Q: The target is a putative dihydrofolate reductase from Leptospira: MVSLKAYIASSLDGFIAKKDGSVDWLHAEKYQLEKEDFGYERFMESIDCIVMGRITFETVLQFEPYPFETVPVIVVSKNPNYQIESKHQISIFTRPLRELVPFLETKGYQNVYVDGGKLIQSILMESLLDTITITQIPILLGSGIPLFGVTENEIELKHRKTQSYPNGFVQTEYEILK

The starting minibinder is: MEPRIRIKKFNYFVLQYLVYIYILLKDAVEAGDPERGLERARREADSAVKALGMTEEEFERFAEAMVERIKRRR

Computed backbone of the complex, before any changes:
């Protein structure tokens, strides 16, 4: 059984970025904690596959070391001619998102990290998202790019756990009920 | 071999910052004004140094390399 999992940060009032896309508020000096990653490494150890958009993938290819060496990455693109030449475990998915879970099942993946705000919204709208881990930053942005898009219906969540940090961050994991 | 950026510690917040910088530069190139994008990235260099643990020089090379990569993909 495939489980799609999101890991994302948000302002208290529900935005993942300012209107211009800026995330400078995530890195304000007052929030800095040494040797703290808010559980991201442990989250990464729990997954066996990542699904991400083309922009995120092209960004991470420039890192040294490449950050996702231990798991396969599936790049979602609507361009059927998009090709990647890489020594890493990379594949491309160009089919409709409703076909994503069956595809992941045929590959034997069980714990799949979905990365990217728009992709997460799309996965949620297709009723495919199983869990979301949200790191809440103690700021009101007032406006910006929303964490959640407009949904047609209420979506019930089941609380899993909450952890607070000395810098005022609160991280909560929810199971999404379908 | 294309230029790469060294990250001392990778985490979700580092990833989100670098994606933001990439989108900022991509939008500038698409608008036909890559120099405006580079200038804006330079103004953010101090924050990038703190967030990413790289030098200002490394960040500027990263931004320039990103612009060139974006241009080639157009």
């Amino acid at each position: 059984m495939v489980s799609l999992k999101a890991y994302i940060a948000s302002s208290l009032d529900g935005f993942i970025a300012k209107k211009d896309g800026s995330v400078d508020w995530l890195h304000a000096e007052k929030y800095q904690l040494e040797k703290e990653d808010f559980g991201y490494e442990r989250f990464m150890e729990s997954i066996d596959c990542i699904v991400m958009g083309r922009i995120t993938f092209e960004t991470v290819l420039q890192f040294e070391p490449y950050p996702f060496e231990t798991v396969p990455v599936i790049v979602v693109s609507k361009n059927p001619n998009y090709q990647i030449e890489s020594k890493h475990q990379i594949s491309i998915f160009t089919r409709p998102l409703r076909e994503l879970v069956p595809f992941l099942e045929t590959k034997g993946y069980q714990n799949v990290y979905v990365d990217g705000g728009k992709l997460i919204q799309s996965i949620l709208m297709e009723s495919l998202l199983d869990t979301i881990t949200i790191t809440q930053i103690p700021i009101l942005l007032g406006s910006g790019i929303p964490l959640f898009g407009v949904t047609e219906n209420e979506i019930e969540l089941k609380h899993r756990k909450t952890q607070s940090y000395p810098n005022g961050f609160v991280q909560t994991e929810y199971e999404i009920l379908k | 071999m294309e230029p790469r950026i060294r990250i001392k510690k990778f985490n979700y917040f580092v990833l989100q910052y670098l994606v933001y910088i990439y989108i900022l530069l991509k939008d500038a190139v698409e608008a036909g004004d890559p120099e405006r994008g580079l200038e804006r990235a330079r103004r953010e260099a101090d924050s990038a140094v703190k967030a990413l643990g790289m030098t200002e020089e490394e960040f500027e090379r990263f931004a320039e390399a990103m612009v060139e990569r974006i241009k080639r993909r157009r």

A: All structures and binding outcomes here are computed, and none is confirmed by measurement.

Q: Rate binder changes Gln16 to Arg and Lys50 to Arg: helpful, harmful or neutral?

A: Helpful, by prediction, so this mutant becomes the current lead. Gln16 only grazes the target, whereas Arg16 forms a salt bridge with target Asp115. Position 50 trades its salt bridge with target Glu29 for broader packing and a hydrogen bond to the target's His27 backbone. Either arginine could be responsible.

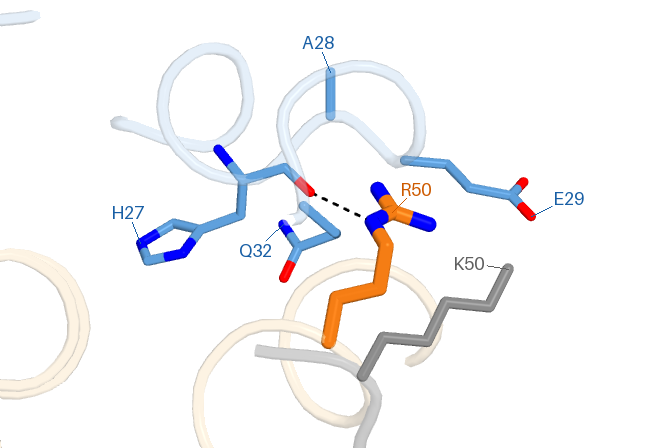
Lys50 to Arg, with the old side chain gray, the new orange, and target His27, Ala28, Glu29 and Gln32 blue. These views use one predicted model apiece and draw its polar contacts as dashes; the text counts only contacts that most of the models share.

Q: What is the expected outcome of Phe13 to Asn with Arg40 to His?

A: Diminished binding is predicted. In the binder's first helix, Phe13 nestles against target Ala9, Leu26, Phe38 and Phe169; the smaller, polar Asn keeps only Leu26. That probably matters more than position 40 losing its faint contact with target Asp20.

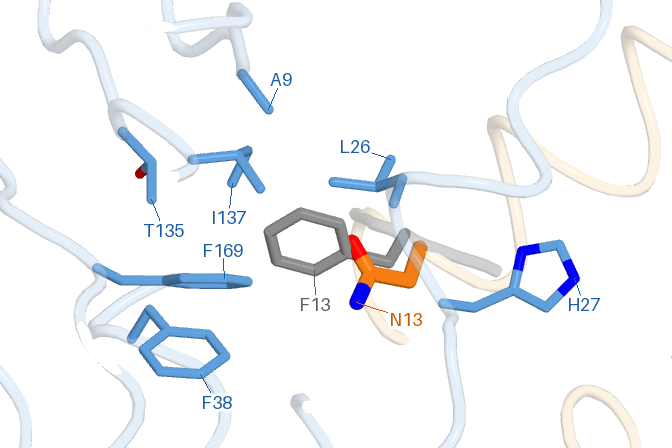
Phe13 to Asn beside target Ala9, Leu26, Phe38 and Phe169.

Q: Is Ile5 to Asn with Asn11 to Leu likely to hurt?

A: Yes, severely, with no reliable binding arrangement predicted. The binder's loop residue Ile5 normally rests on target Phe63 and pairs backbones with target Gln62 and Glu64, while Asn11 hardly makes contact. A polar replacement for Ile5 may unsettle that pairing.

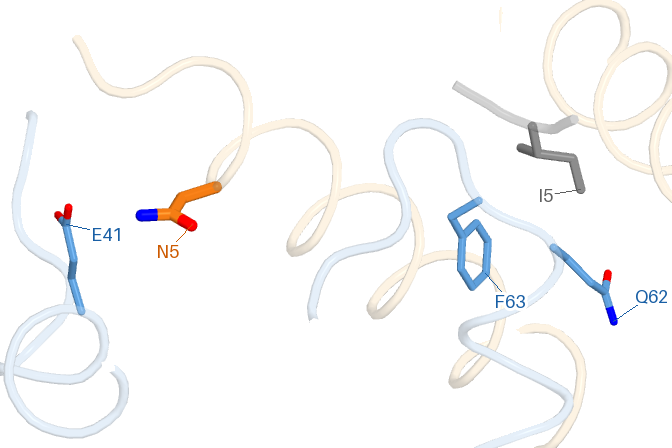
Ile5 to Asn, overlaid on the earlier pose, near target Gln62 and Phe63.

Q: How do Lys9 to Arg and Val19 to Glu rate?

A: They help in the prediction, and both join the current lead. Val19 lies against target Thr56 and Thr59; Glu19 keeps the Thr56 contact and hydrogen-bonds to it, plausibly because a carboxylate suits that hydroxyl. Arg9 gains only a glancing contact with target Lys35.

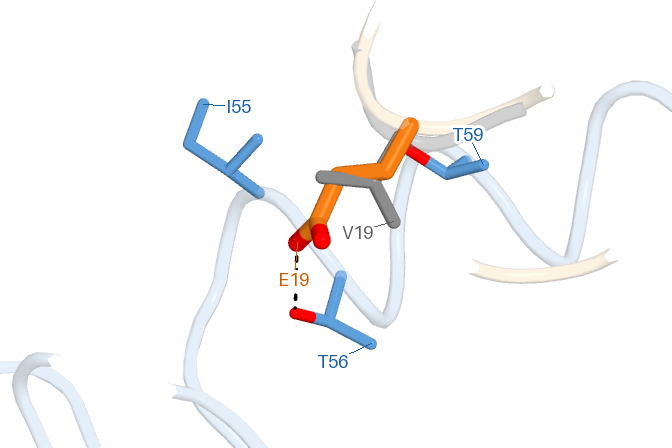
Val19 to Glu beside target Ile55, Thr56 and Thr59.

Q: What is expected from Tyr22 to Thr with Ala51 to Ser?

A: Weaker predicted binding. Tyr22 lies along a target helix and hydrogen-bonds to its Glu58. Thr22 bonds to target Thr59 instead but covers less surface. Ser51 turns packing against target His27 into hydrogen bonding, apparently without compensating.

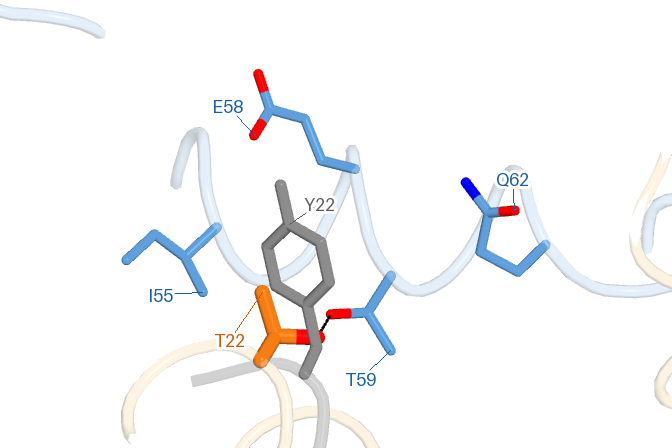
Tyr22 to Thr beside target Ile55, Glu58, Thr59 and Gln62.

Q: Would Ile5 to Leu, Ile7 to Val and Tyr20 to Arg hurt?

A: Yes, they are predicted to. Both loop replacements retain backbone pairing but stop touching target Phe63, suggesting that side-chain shape matters there. Arg20 keeps the tyrosine's contacts and adds a hydrogen bond to the target's Asp20 backbone.

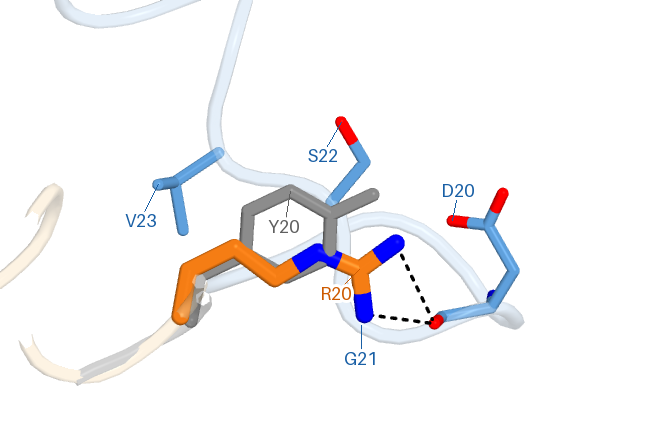
Tyr20 to Arg beside target Asp20 through Val23.

Q: Rate Tyr20 to Phe, Tyr22 to Phe and Glu44 to Pro.

A: Very harmful, by prediction. Phe20 preserves contact with target Gly21 and Ser22, but Phe22 lacks the hydroxyl that bonds to target Glu58. Pro44 removes a like charge near target Asp24, yet may distort the binder's second helix.

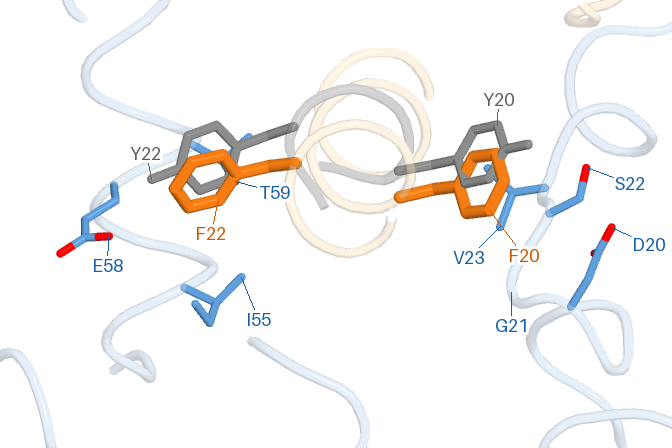
Tyr20 to Phe and Tyr22 to Phe near target Gly21, Ser22, Ile55 and Glu58.

Q: What should Tyr22 to Gln with Ala51 to Gln do?

A: Predicted binding falls sharply. Gln22 hydrogen-bonds to target Thr59 but gives up the ring's packing and the bond to target Glu58. Position 51 still touches target His27, making the missing tyrosine the likelier cause.

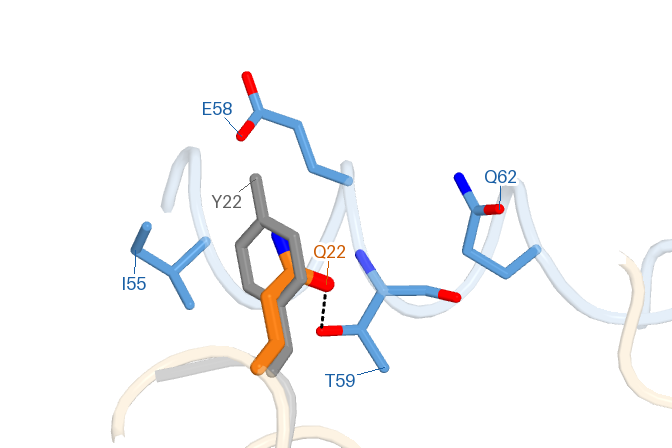
Tyr22 to Gln beside target Ile55, Glu58, Thr59 and Gln62.

Q: Is Tyr20 to Gln with Arg50 to His likely to hurt?

A: Yes, a large loss is predicted. Gln20 keeps the old contacts and adds target Val23. His50, however, loses the arginine's hold on target His27 and Glu29, perhaps because it is too short.

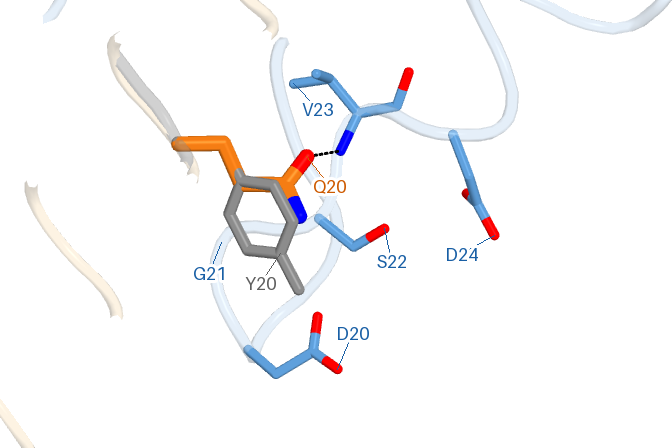
Tyr20 to Gln beside target Asp20 through Asp24.

Q: How do Phe13 to Asp, Tyr20 to Ile and Tyr22 to His rate?

A: They are predicted to hurt badly, leaving the binder's placement uncertain. Each original ring touches the target. Putting a charge where Phe13 meets the target's hydrophobic pocket seems especially costly, though this mutant cannot separate the effects.

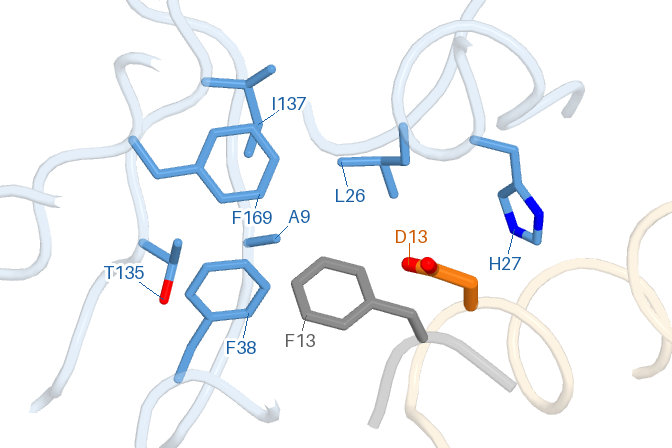
Phe13 to Asp beside target Ala9, Leu26, Phe38 and Phe169.

Q: What is the expected outcome of Asp46 to Pro with Ala51 to Val?

A: Predicted binding is about unchanged, so the current lead stays. Position 46 makes no lasting target contact either way, and Val51 leans on target His27 as alanine does.

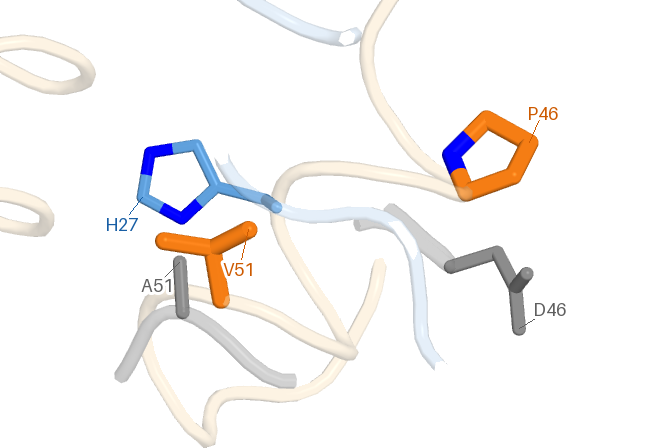
Ala51 to Val and Asp46 to Pro, shown with target His27.

Q: Would Leu15 to Val with Leu18 to Phe hurt?

A: Yes, modelled binding weakens. Position 15 shifts from target Thr56 to Val60, while position 18 stays on target Phe63. Nearby, binder Phe13 loses target Ala9, so the altered sizes may disturb how the first helix sits.

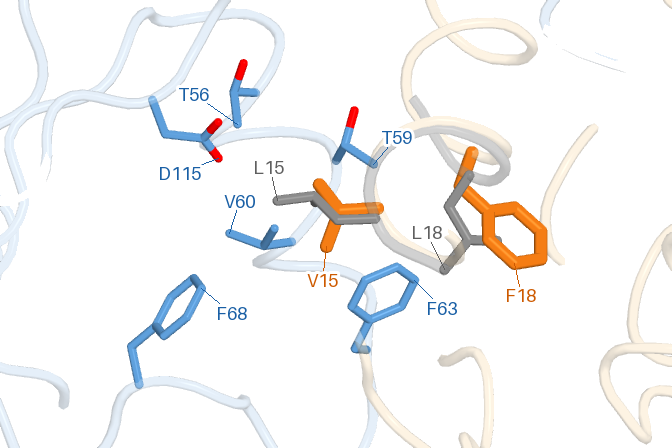
Leu15 to Val and Leu18 to Phe near target Thr56, Val60 and Phe63.

Q: Rate Asn11 to Ser with Tyr12 to Arg.

A: Harmful, by prediction. Tyr12 lies against target Tyr7, Ile8, Ala9 and Tyr40, hydrogen-bonding to the Ala9 backbone. Arg12 touches only the target tyrosines, and its charge probably suits this largely nonpolar site poorly. Position 11 loses only marginal contacts.

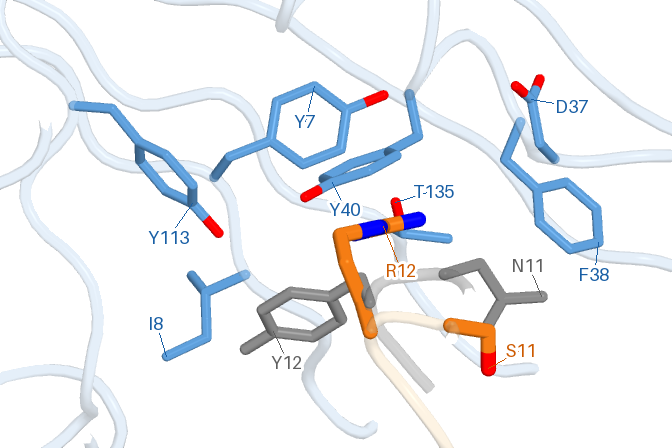
Tyr12 to Arg and Asn11 to Ser near target Tyr7, Ile8 and Tyr40.

Q: What is expected from Tyr12 to Ile, Leu15 to His and Glu19 to Asn?

A: Much weaker predicted binding, without a dependable model of the complex. These positions normally engage the target's strand around Ala9 and its helix at Thr56. Disturbing both sites together may be too much.

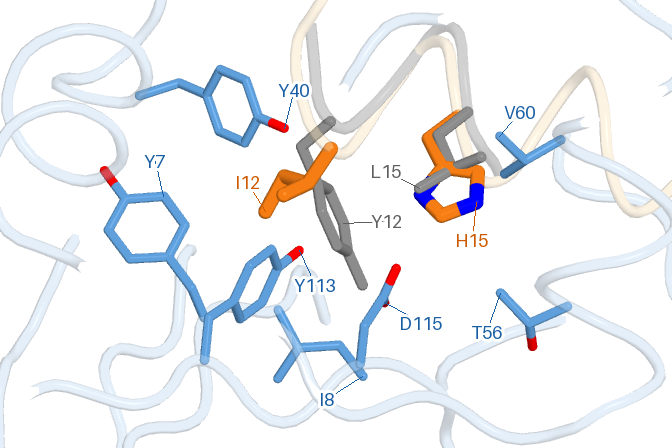
Tyr12 to Ile and Leu15 to His near target Tyr7, Tyr40 and Thr56.

Q: Are Arg4 to Lys, Tyr17 to Leu and Leu52 to Phe likely to hurt?

A: No, they are predicted to help, and this mutant becomes the current lead. Lys4 keeps the bond to the target's Leu61 backbone, Leu17 still meets target Val23 and His27, and Phe52 newly brushes target Phe63. Those contacts explain little, though elsewhere binder Leu15 and Leu18 gain target Thr59, and binder Glu44 hydrogen-bonds to target Ser22.

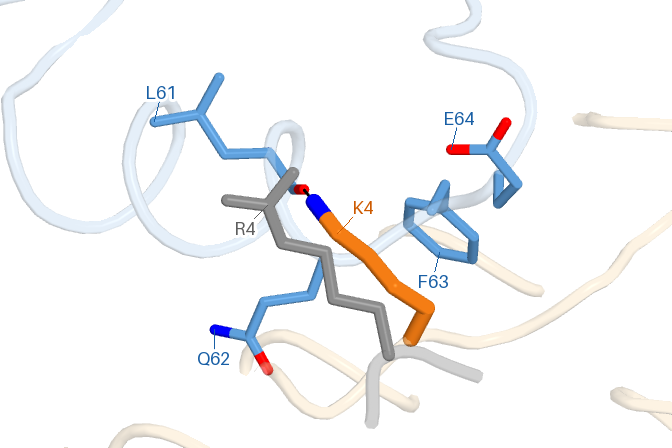
Arg4 to Lys beside target Leu61 through Glu64.

Q: How do Glu19 to Val and Arg40 to Lys rate?

A: They hurt greatly in the prediction, which finds no trustworthy placement. Valine cannot make the glutamate's hydrogen bond to target Thr56, while Arg40 only skims target Asp20. Since the starting design accommodates Val19, the severity remains unexplained.

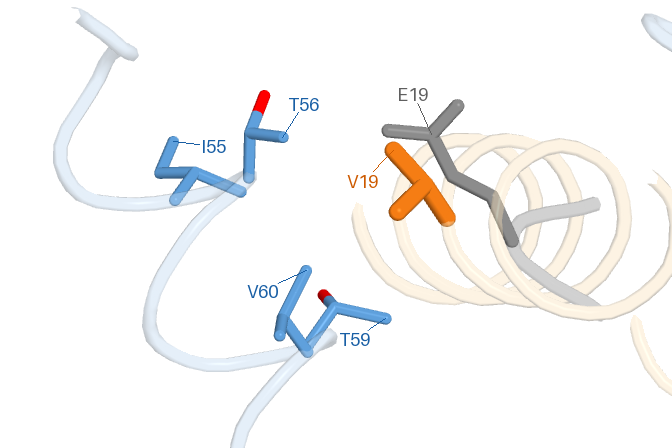
Glu19 to Val beside target Ile55, Thr56, Thr59 and Val60.

Q: What should Phe10 to Trp with Leu17 to Asn do?

A: Greatly diminish predicted binding. Phe10 fits among target Tyr40, Phe63, Pro67 and Phe68; Trp10 finds new contacts but loses Tyr40 and Phe68, perhaps through bulk. Asn17 still touches target Val23 and His27, but offers less hydrophobic surface.

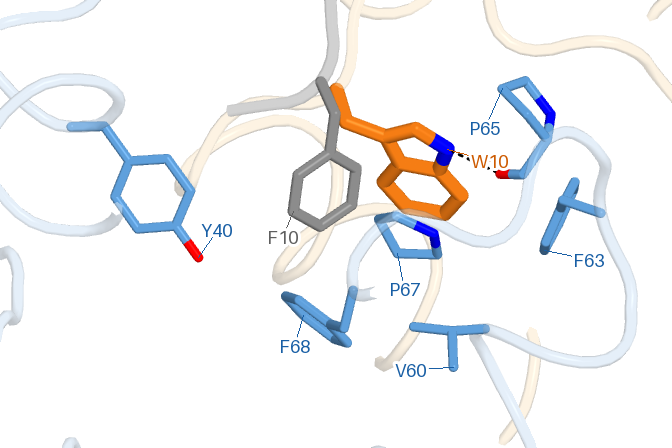
Phe10 to Trp beside target Tyr40, Phe63, Pro67 and Phe68.

Q: Would Tyr22 to Val with Met66 to Gln hurt?

A: Yes, predicted binding drops. Val22 loses target Ile55 and Glu58, scarcely reaching target Thr59. In the binder's third helix, Gln66 swaps packing for a hydrogen bond with target Gln62, apparently too little to offset the lost ring.

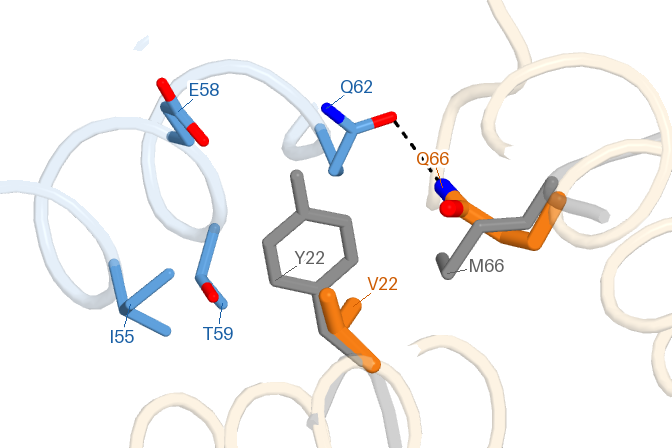
Tyr22 to Val and Met66 to Gln near target Ile55, Glu58 and Gln62.

Q: Which design is best overall?

A: The current lead, predicted to bind far better than the start. It carries Arg4 to Lys, Lys9 to Arg, Gln16 to Arg, Tyr17 to Leu, Val19 to Glu, Lys50 to Arg and Leu52 to Phe.

Its sequence is: MEPKIRIKRFNYFVLRLLEYIYILLKDAVEAGDPERGLERARREADSAVRAFGMTEEEFERFAEAMVERIKRRR

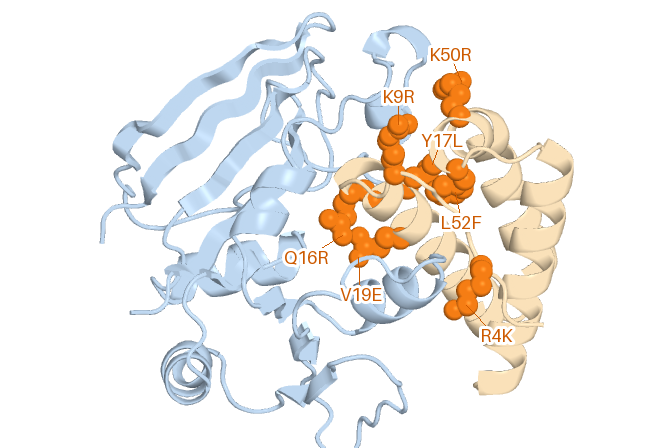
The final complex, with the target pale blue, the binder pale orange and changed side chains as orange spheres.

Q: What does this target want from a binder?

A: The predictions favor aromatic anchors on the binder: Phe10 by target Tyr40 and Phe68, Tyr12 along the target's Ala9 strand, Phe13 in the hydrophobic pocket, and Tyr22 offering ring and hydroxyl to target Ile55 and Glu58. Binder Ile5 and Ile7 combine backbone pairing with packing against target Phe63, and leucines suit binder positions 15, 17 and 18.

They also favor long polar side chains that reach a partner: Arg16 to target Asp115, Glu19 to target Thr56, and Arg50 to the target's His27 backbone.

They argue against shrinking or charging the aromatic anchors, enlarging Phe10, or trading broad packing for a hydrogen bond. Because every mutant combines changes, each single-position preference remains an inference.